# Redesigning a nanobody against a P-II nitrogen regulator

How does a binder hold a surface where alanines and a phenylalanine sit among charged side chains? Covering the greasy parts can also bury charges, which is costly unless they find partners. Such a site, mostly helical, lies on a P-II family nitrogen regulator from Cytophagaceae. All structures and binding outcomes here were computed, and none was measured in an experiment.

The target: MKRVEAIIRKTKFTEMQAALHEAGIDFMSYWEVRGVGKAVEERSYRGIVYDTSIIERIMVTFYCQDQFLDPAIKAILSSAKTGEIGDGKIFVSDVERAIKIRNGEEGTDALN

The starting nanobody, which was the first lead: EVQLVESGGGLVQAGGSLRLSCVASGIDISKSYLAWYRQPPGNERDWVATIGKKRLLYADSVKGRFTVSRDNAKNTLYLQMNSLEPEDTATYYCWDRSSQIWGQGTLVTVSS

The predicted pose of the binder on its target:
């Protein structure tokens, strides 16, 4: 079982959600985040200097069985990519236990 | 009751082609999200391709060589496999997103 985190552009959320549903992902949690990154200061326009180190994005998290990981990653990449700096990142981690609060079901049954 | 029945597997030489079929019953494939997976001998099941209403997604290892399609009149999903390589040897399964049902699989063996 894997946990997937994706930091994406807000404008891509609806398309990515649809692509993830097609890939077998029914449930996800999301929230708005502000990130601190390397500022890319190419030049000052009209004498104004911007602080470009703070960016607004959406964090999306979900859990899946191992066999659905690759189609989920491809769904994210195909729907959330623009090709520009700041498209975000995908992080994948192992999940040792998943437990449904309602009835104590464990493992893959807890994902439903 | 949902059933998926794969066919079209067999022995083929490297560079050859095969078309796999997955005949569905109990669902309408024109309204379904479907996928092909494969399990190489002694290995885990790997994702191959997904066909949804708006998206076709392929694993990088098969992109440009494999094509997924469906025939709604026959309620059948197809996988056209071209330029086959020995590493494509596996049991191929179709999968329905909504029912989460797997077919029985069809064996493809690619000899060098």
């Amino acid at each position: 079982m894997k946990r997937v985190e994706a930091i994406i552009r807000k404008t891509k959320f609806t398309e990515m959600q649809a692509a993830l549903h097609e890939a077998g992902i029914d449930f996800m949690s999301y929230w708005e985040v502000r990130g601190v990154g390397k500022a890319v200061e190419e030049r000052s326009y009209r004498g104004i200097v911007y602080d470009t180190s703070i960016i607004e994005r959406i964090m999306v998290t979900f859990y899946c069985q191992d066999q659905f990981l690759d189609p989920a990653i491809k769904a994210i990449l195909s729907s959330a990519k623009t090709g520009e700096i700041g498209d975000g990142k995908i992080f994948v981690s192992d999940v040792e236990r998943a437990i449904k609060i309602r009835n104590g079901e464990e493992g893959t049954d807890a994902l439903n | 009751e949902v059933q998926l029945v794969e066919s079209g597997g067999g022995l083929v030489q490297a560079g050859g082609s095969l078309r796999l079929s997955c005949v569905a019953s109990g669902i309408d494939i024109s309204k379904s999200y479907l996928a092909w997976y494969r399990q190489p001998p002694g290995n885990e099941r790997d994702w191959v391709a997904t066909i949804g209403k708006k998206r076709l997604l392929y694993a990088d290892s098969v992109k440009g060589r494999f094509t997924v399609s469906r025939d709604n009149a026959k309620n059948t999903l197809y996988l056209q496999m071209n330029s086959l390589e020995p590493e494509d040897t596996a049991t191929y399964y179709c999968w329905d997103r909504s029912s989460q049902i797997w077919g029985q699989g069809t064996l493809v063996t690619v000899s060098s």

Numbering runs sequentially along each chain and follows no antibody scheme. Every swap was made in the nanobody, and each variant was compared with the current lead, the best design up to that point.

1. G52R and R97E came first. In CDR2, Gly52 grazed the target's Glu22. In CDR3, Arg97 formed a salt bridge with the target's Asp26, hydrogen-bonded to the His21 backbone and lay against Gly24. The variant was predicted to bind far worse and had no reliable pose. Glutamate may have been repelled by Asp26, or the new arginine may have lacked room.

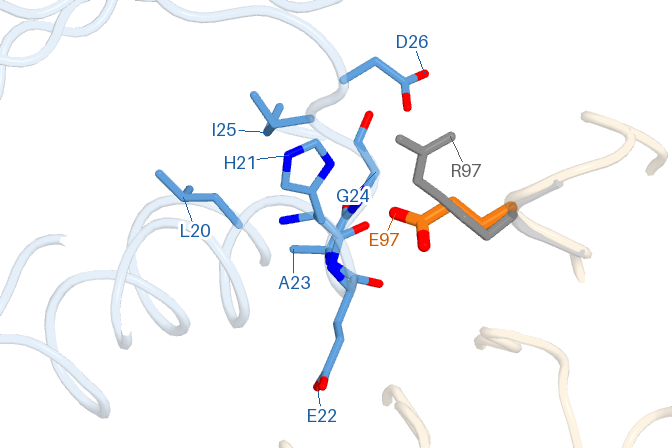
R97E overlaid on the earlier pose near target His21, Gly24 and Asp26, with the old side chain gray, the new one orange and target residues blue. Throughout, dashed lines are the polar contacts of just the one model drawn; a bond that most other predictions lack is treated as absent in the text.

2. G52L was paired with R55Q, replacing the glycine beside target Glu22 and a CDR2 arginine that touched Ala19 and made salt bridges to Glu15 and Glu22. Predicted binding was far worse, with no trustworthy placement. Crowding at position 52 was one possible cause, though neither swap was tested alone.

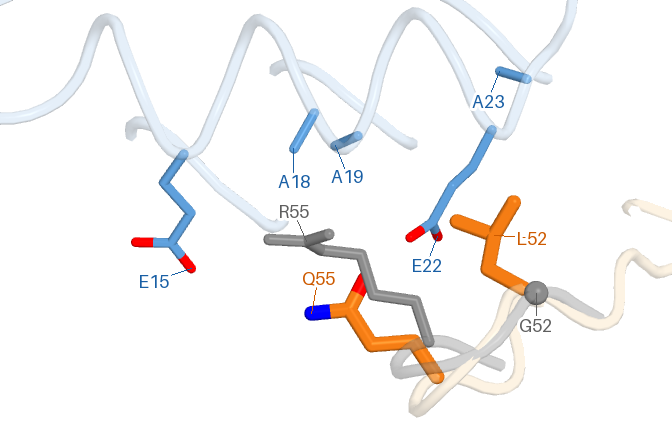
G52L and R55Q overlaid on the earlier pose near target Glu15, Ala19 and Glu22.

3. K53L and R55L replaced Lys53, which only skimmed target Glu22, and the salt-bridging Arg55. This variant was predicted to bind better and became the current lead. Leu55 rested against Ala19 and Glu22, and the backbone of binder residues 53 to 55 now hydrogen-bonded to Glu22. Together, the swaps probably let the loop cradle that acid with its main chain.

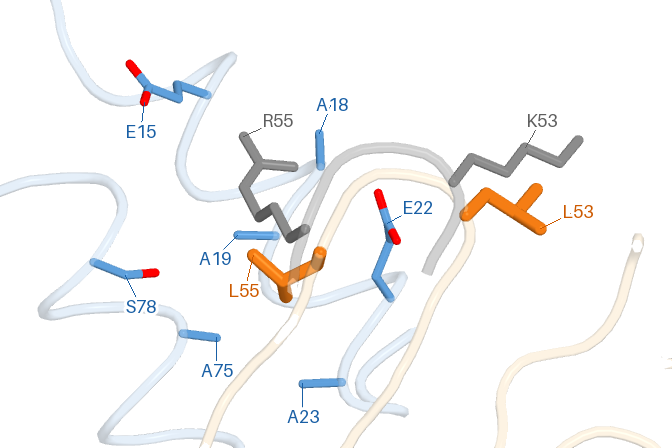
K53L and R55L near target Glu15, Ala19 and Glu22.

4. R97I changed only the arginine that reached target His21, Gly24 and Asp26. The variant was predicted to bind far worse, and its position became uncertain. Isoleucine's side chain cannot form salt bridges or hydrogen bonds, and this lead apparently had nothing to make up for their loss.

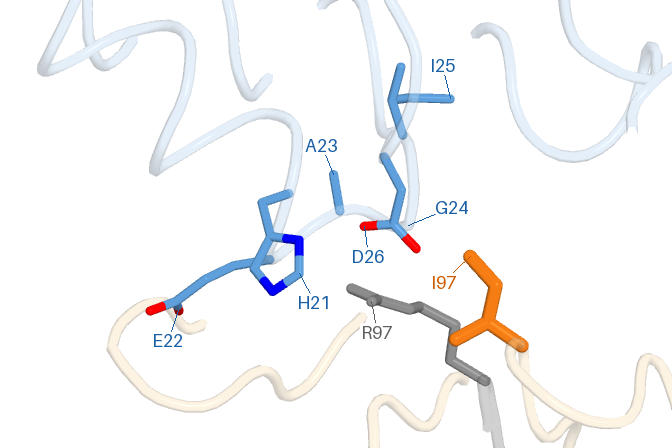
R97I near target His21, Gly24 and Asp26.

5. K54H altered a residue whose backbone bonded to target Glu22, while R97N removed the partner of Asp26. Binding came out far worse in the prediction. His54 added contact with Glu22 and Leu55 reached Ala23, but Asn97 hardly met His21 and Gly24. The shortened reach at position 97 was the likelier cause.

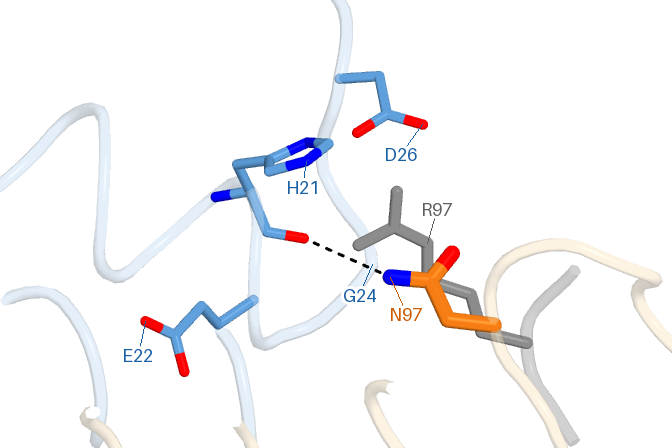
R97N near target His21, Gly24 and Asp26.

6. L57F enlarged a CDR2 leucine lying against target Lys74 and Ala75, and R97A cut back the arginine at Asp26. The pair was predicted to bind far worse, without a dependable pose. Losing Arg97 could have been enough, so this said little about phenylalanine.

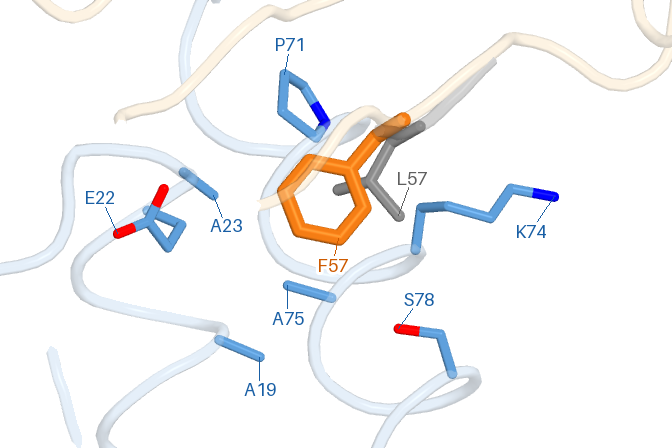
L57F near target Pro71, Lys74 and Ala75.

7. L55Y put an aromatic ring where leucine covered target Ala19 and Glu22. Predicted binding was worse. Tyr55 kept those contacts and Lys54 leaned onto Glu22, but the binder's Tyr37 lost target Phe68. The larger side chain may have shifted how the whole nanobody sat.

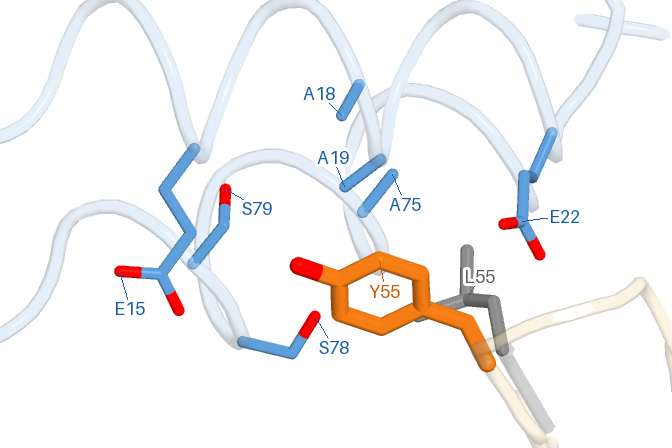
L55Y near target Ala19, Glu22 and Ala75.

8. L57D changed the leucine beside target Lys74 and Ala75 to an acid. The variant was predicted to bind far worse and could not be placed with confidence. Despite the nearby lysine, this spot probably needed nonpolar cover for Ala75 and the lysine's hydrocarbon stem.

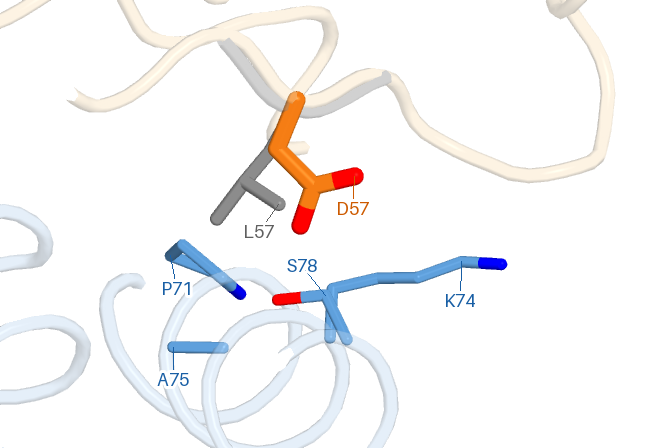
L57D overlaid on the earlier pose near target Lys74 and Ala75.

9. L53D and L55K changed two leucines whose backbones held target Glu22, with Leu55 also touching Ala19. The prediction was for far worse binding, and no clear pose emerged. Aspartate may have repelled Glu22, while lysine may have suited the alanine surface less well than leucine.

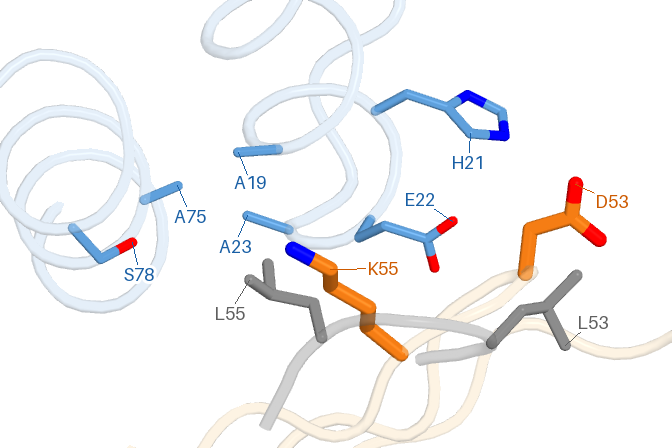
L53D and L55K near target Ala19, Glu22 and Ala23.

10. S98D changed a CDR3 serine that had no consistent contact with the target. Predicted to bind better, this variant became the current lead. Asp98 made no lasting contact either, so the interface did not explain the gain.

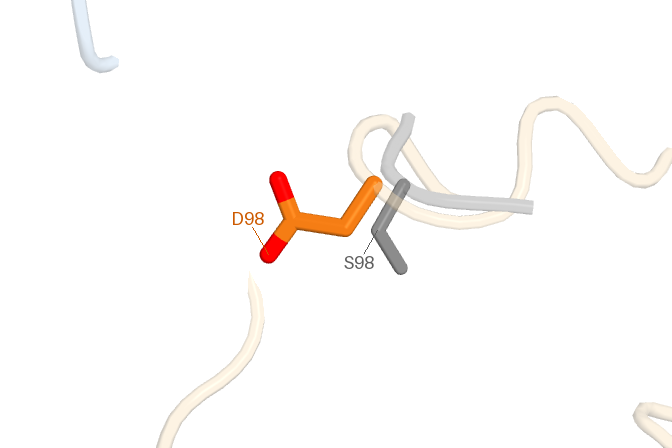
S98D, with no target residue close enough to be drawn.

11. Y33R replaced a CDR1 tyrosine resting on target His21 and Glu22, and L56T replaced a CDR2 leucine with no regular target contact. The variant was predicted to bind better and took over as the current lead. Arg33 kept the tyrosine's contacts, bonded to the His21 backbone and formed a salt bridge with Asp26. Arg97 traded its hydrogen bonds to His21 for one to the Gly24 backbone and reached Phe68, which Tyr37 left. The added partner for Asp26 plausibly helped, although Thr56, still clear of the target, may have contributed.

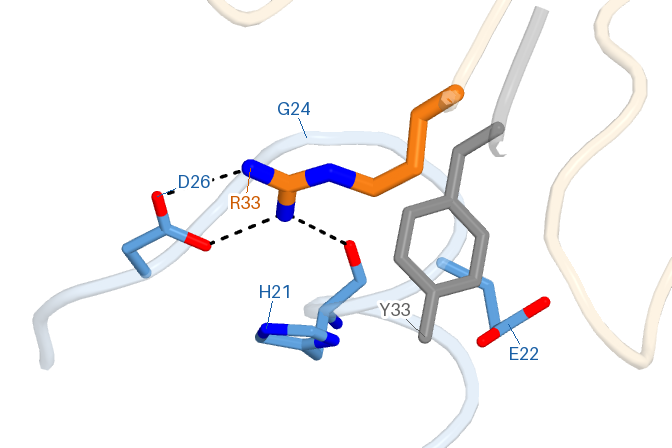
Y33R near target His21, Glu22 and Asp26.

12. W95T shrank a CDR3 tryptophan that lay against target Phe68. Predicted binding was about the same, and the swap was not kept. Thr95 fell short of the target, Arg97 lost its salt bridge to Asp26, and the binder's Gln100 lost a hydrogen bond to target Gln65. These contacts seemed dispensable here, perhaps because Arg33 still held Asp26.

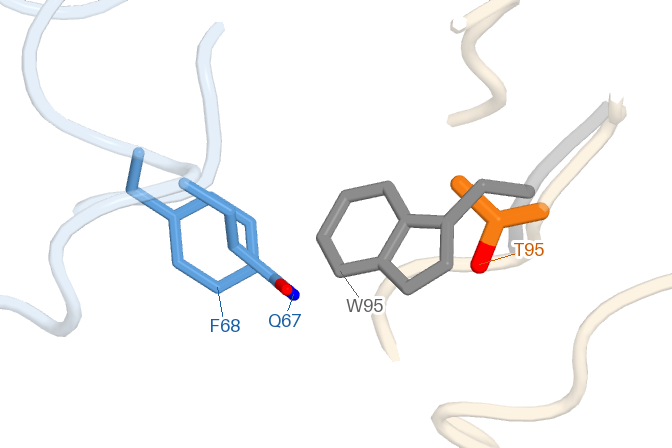
W95T near target Gln67 and Phe68.

13. T50K and L57E both fell in CDR2, where Thr50 brushed target Glu22, Ala23 and Pro71, and Leu57 covered Lys74 and Ala75. This combination was predicted to bind far worse, with no settled pose. Although each new charge had an opposite one nearby, burying them against nonpolar surface probably cost too much.

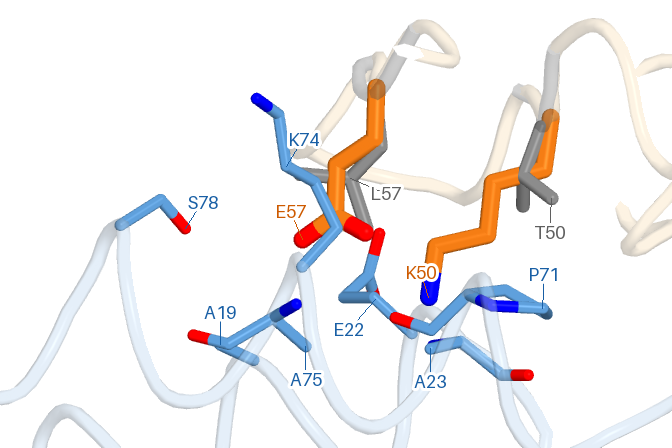
T50K and L57E overlaid on the earlier pose near target Glu22, Ala23, Lys74 and Ala75.

14. L57A trimmed the leucine on target Lys74 and Ala75 to a methyl group. Far worse binding was predicted. Ala57 lost Ala75 and scarcely reached Lys74. Since no charge was introduced, the result suggested that leucine's nonpolar bulk itself mattered.

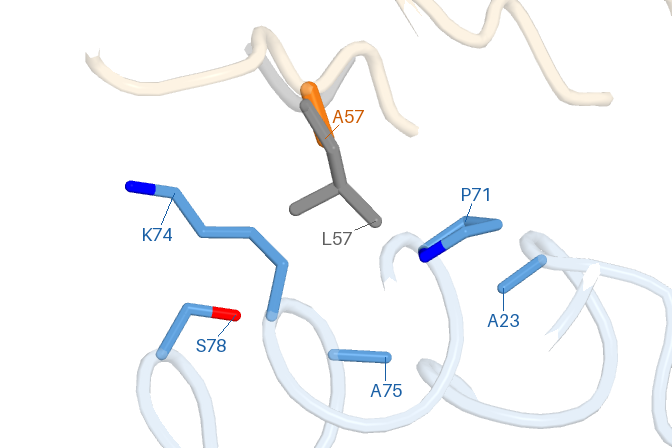
L57A near target Lys74 and Ala75.

15. L55F replaced the leucine on target Ala19 and Glu22, while Y58L replaced a tyrosine at the fringe of Lys74. The variant was predicted to bind worse. Both new residues kept the old contacts, and Lys54 again leaned onto Glu22. The resemblance to L55Y suggested that a ring fitted position 55 less well, though Y58L could have shared the blame.

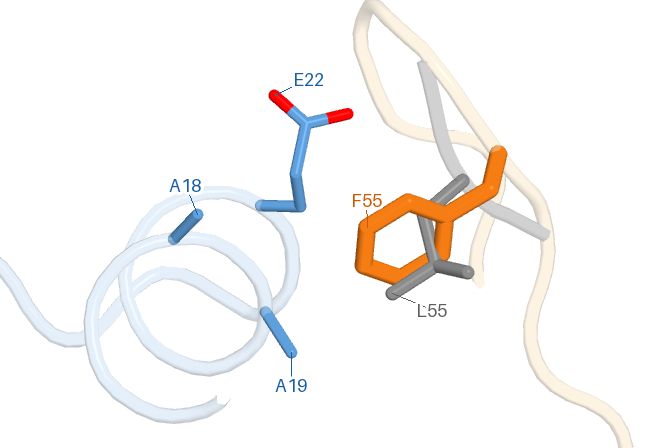
L55F near target Ala18, Ala19 and Glu22.

16. G52S changed the glycine next to target Glu22, and R97F changed the arginine now touching Gly24, Asp26 and Phe68. Predicted binding hardly moved, so the current lead stayed. Ser52 hydrogen-bonded to Glu22, while Leu55 lost its backbone bond there. Phe97 lay against Gly24, Phe68 and Pro71. These new contacts may have offset the losses, and Arg33 had probably made the charge at position 97 less necessary.

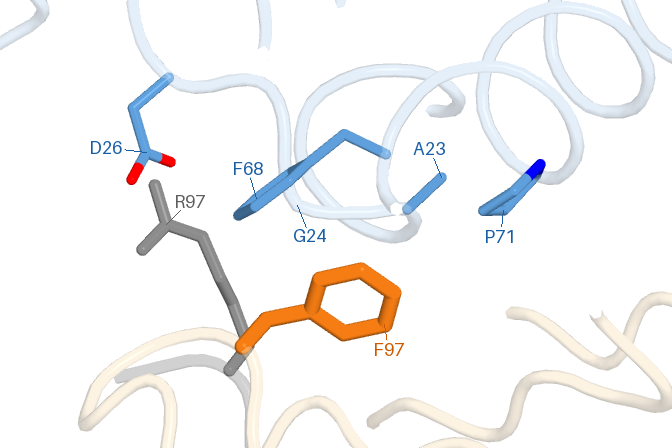
R97F near target Gly24, Phe68 and Pro71.

17. L53S changed a leucine whose backbone bonded to target Glu22, and R97M replaced the arginine at Gly24, Asp26 and Phe68. The variant was predicted to bind about as well as the current lead and was not adopted. Ser53 kept the backbone bond and added one from its side chain, while Met97 touched Ala23. This again fitted the idea that Arg33 could cover for Arg97, though Ser53 may also have compensated.

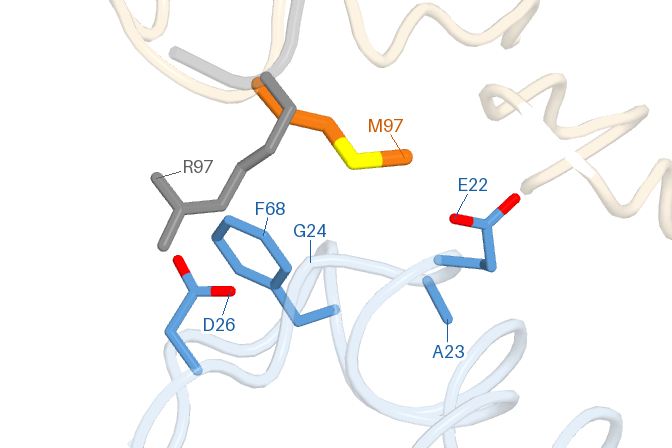
R97M near target Ala23, Gly24 and Asp26.

The best design was variant 11, carrying Y33R, K53L, R55L, L56T and S98D. It was predicted to bind far better than the starting nanobody, with a confidently modelled interface.

Its sequence: EVQLVESGGGLVQAGGSLRLSCVASGIDISKSRLAWYRQPPGNERDWVATIGLKLTLYADSVKGRFTVSRDNAKNTLYLQMNSLEPEDTATYYCWDRDSQIWGQGTLVTVSS

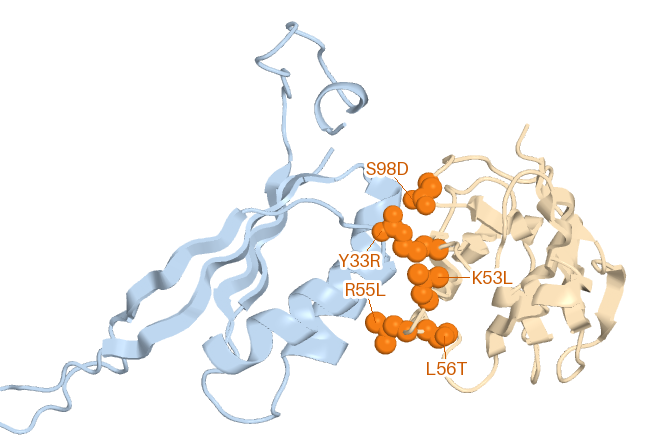
The final complex, with the target pale blue, the binder pale orange and side chains that differ from the start shown as orange spheres.

For this target, the predictions favored an arginine that reaches Asp26 and the nearby backbone of His21 or Gly24. Binder position 97 supplied it at first, and variants that removed it were tolerated only after Arg33 arrived. Target Glu22 was well served by backbone hydrogen bonds from binder residues 53 to 55. Leucine was preferred at position 55, over target Ala19, and especially at position 57, over Lys74 and Ala75.

The framework also contributed, with Trp47 against target Asp70, Pro71 and Lys74, Asp60 paired with Lys74, and Tyr37 at Gln67, though none of these was varied. The predictions argued against acids or a small side chain at binder position 57, aromatic rings at 55, and leaving target Asp26 without a positive partner. More tentatively, because the evidence came from paired swaps, they disfavored bulk at 52, lysine at 50 and an acid at 53.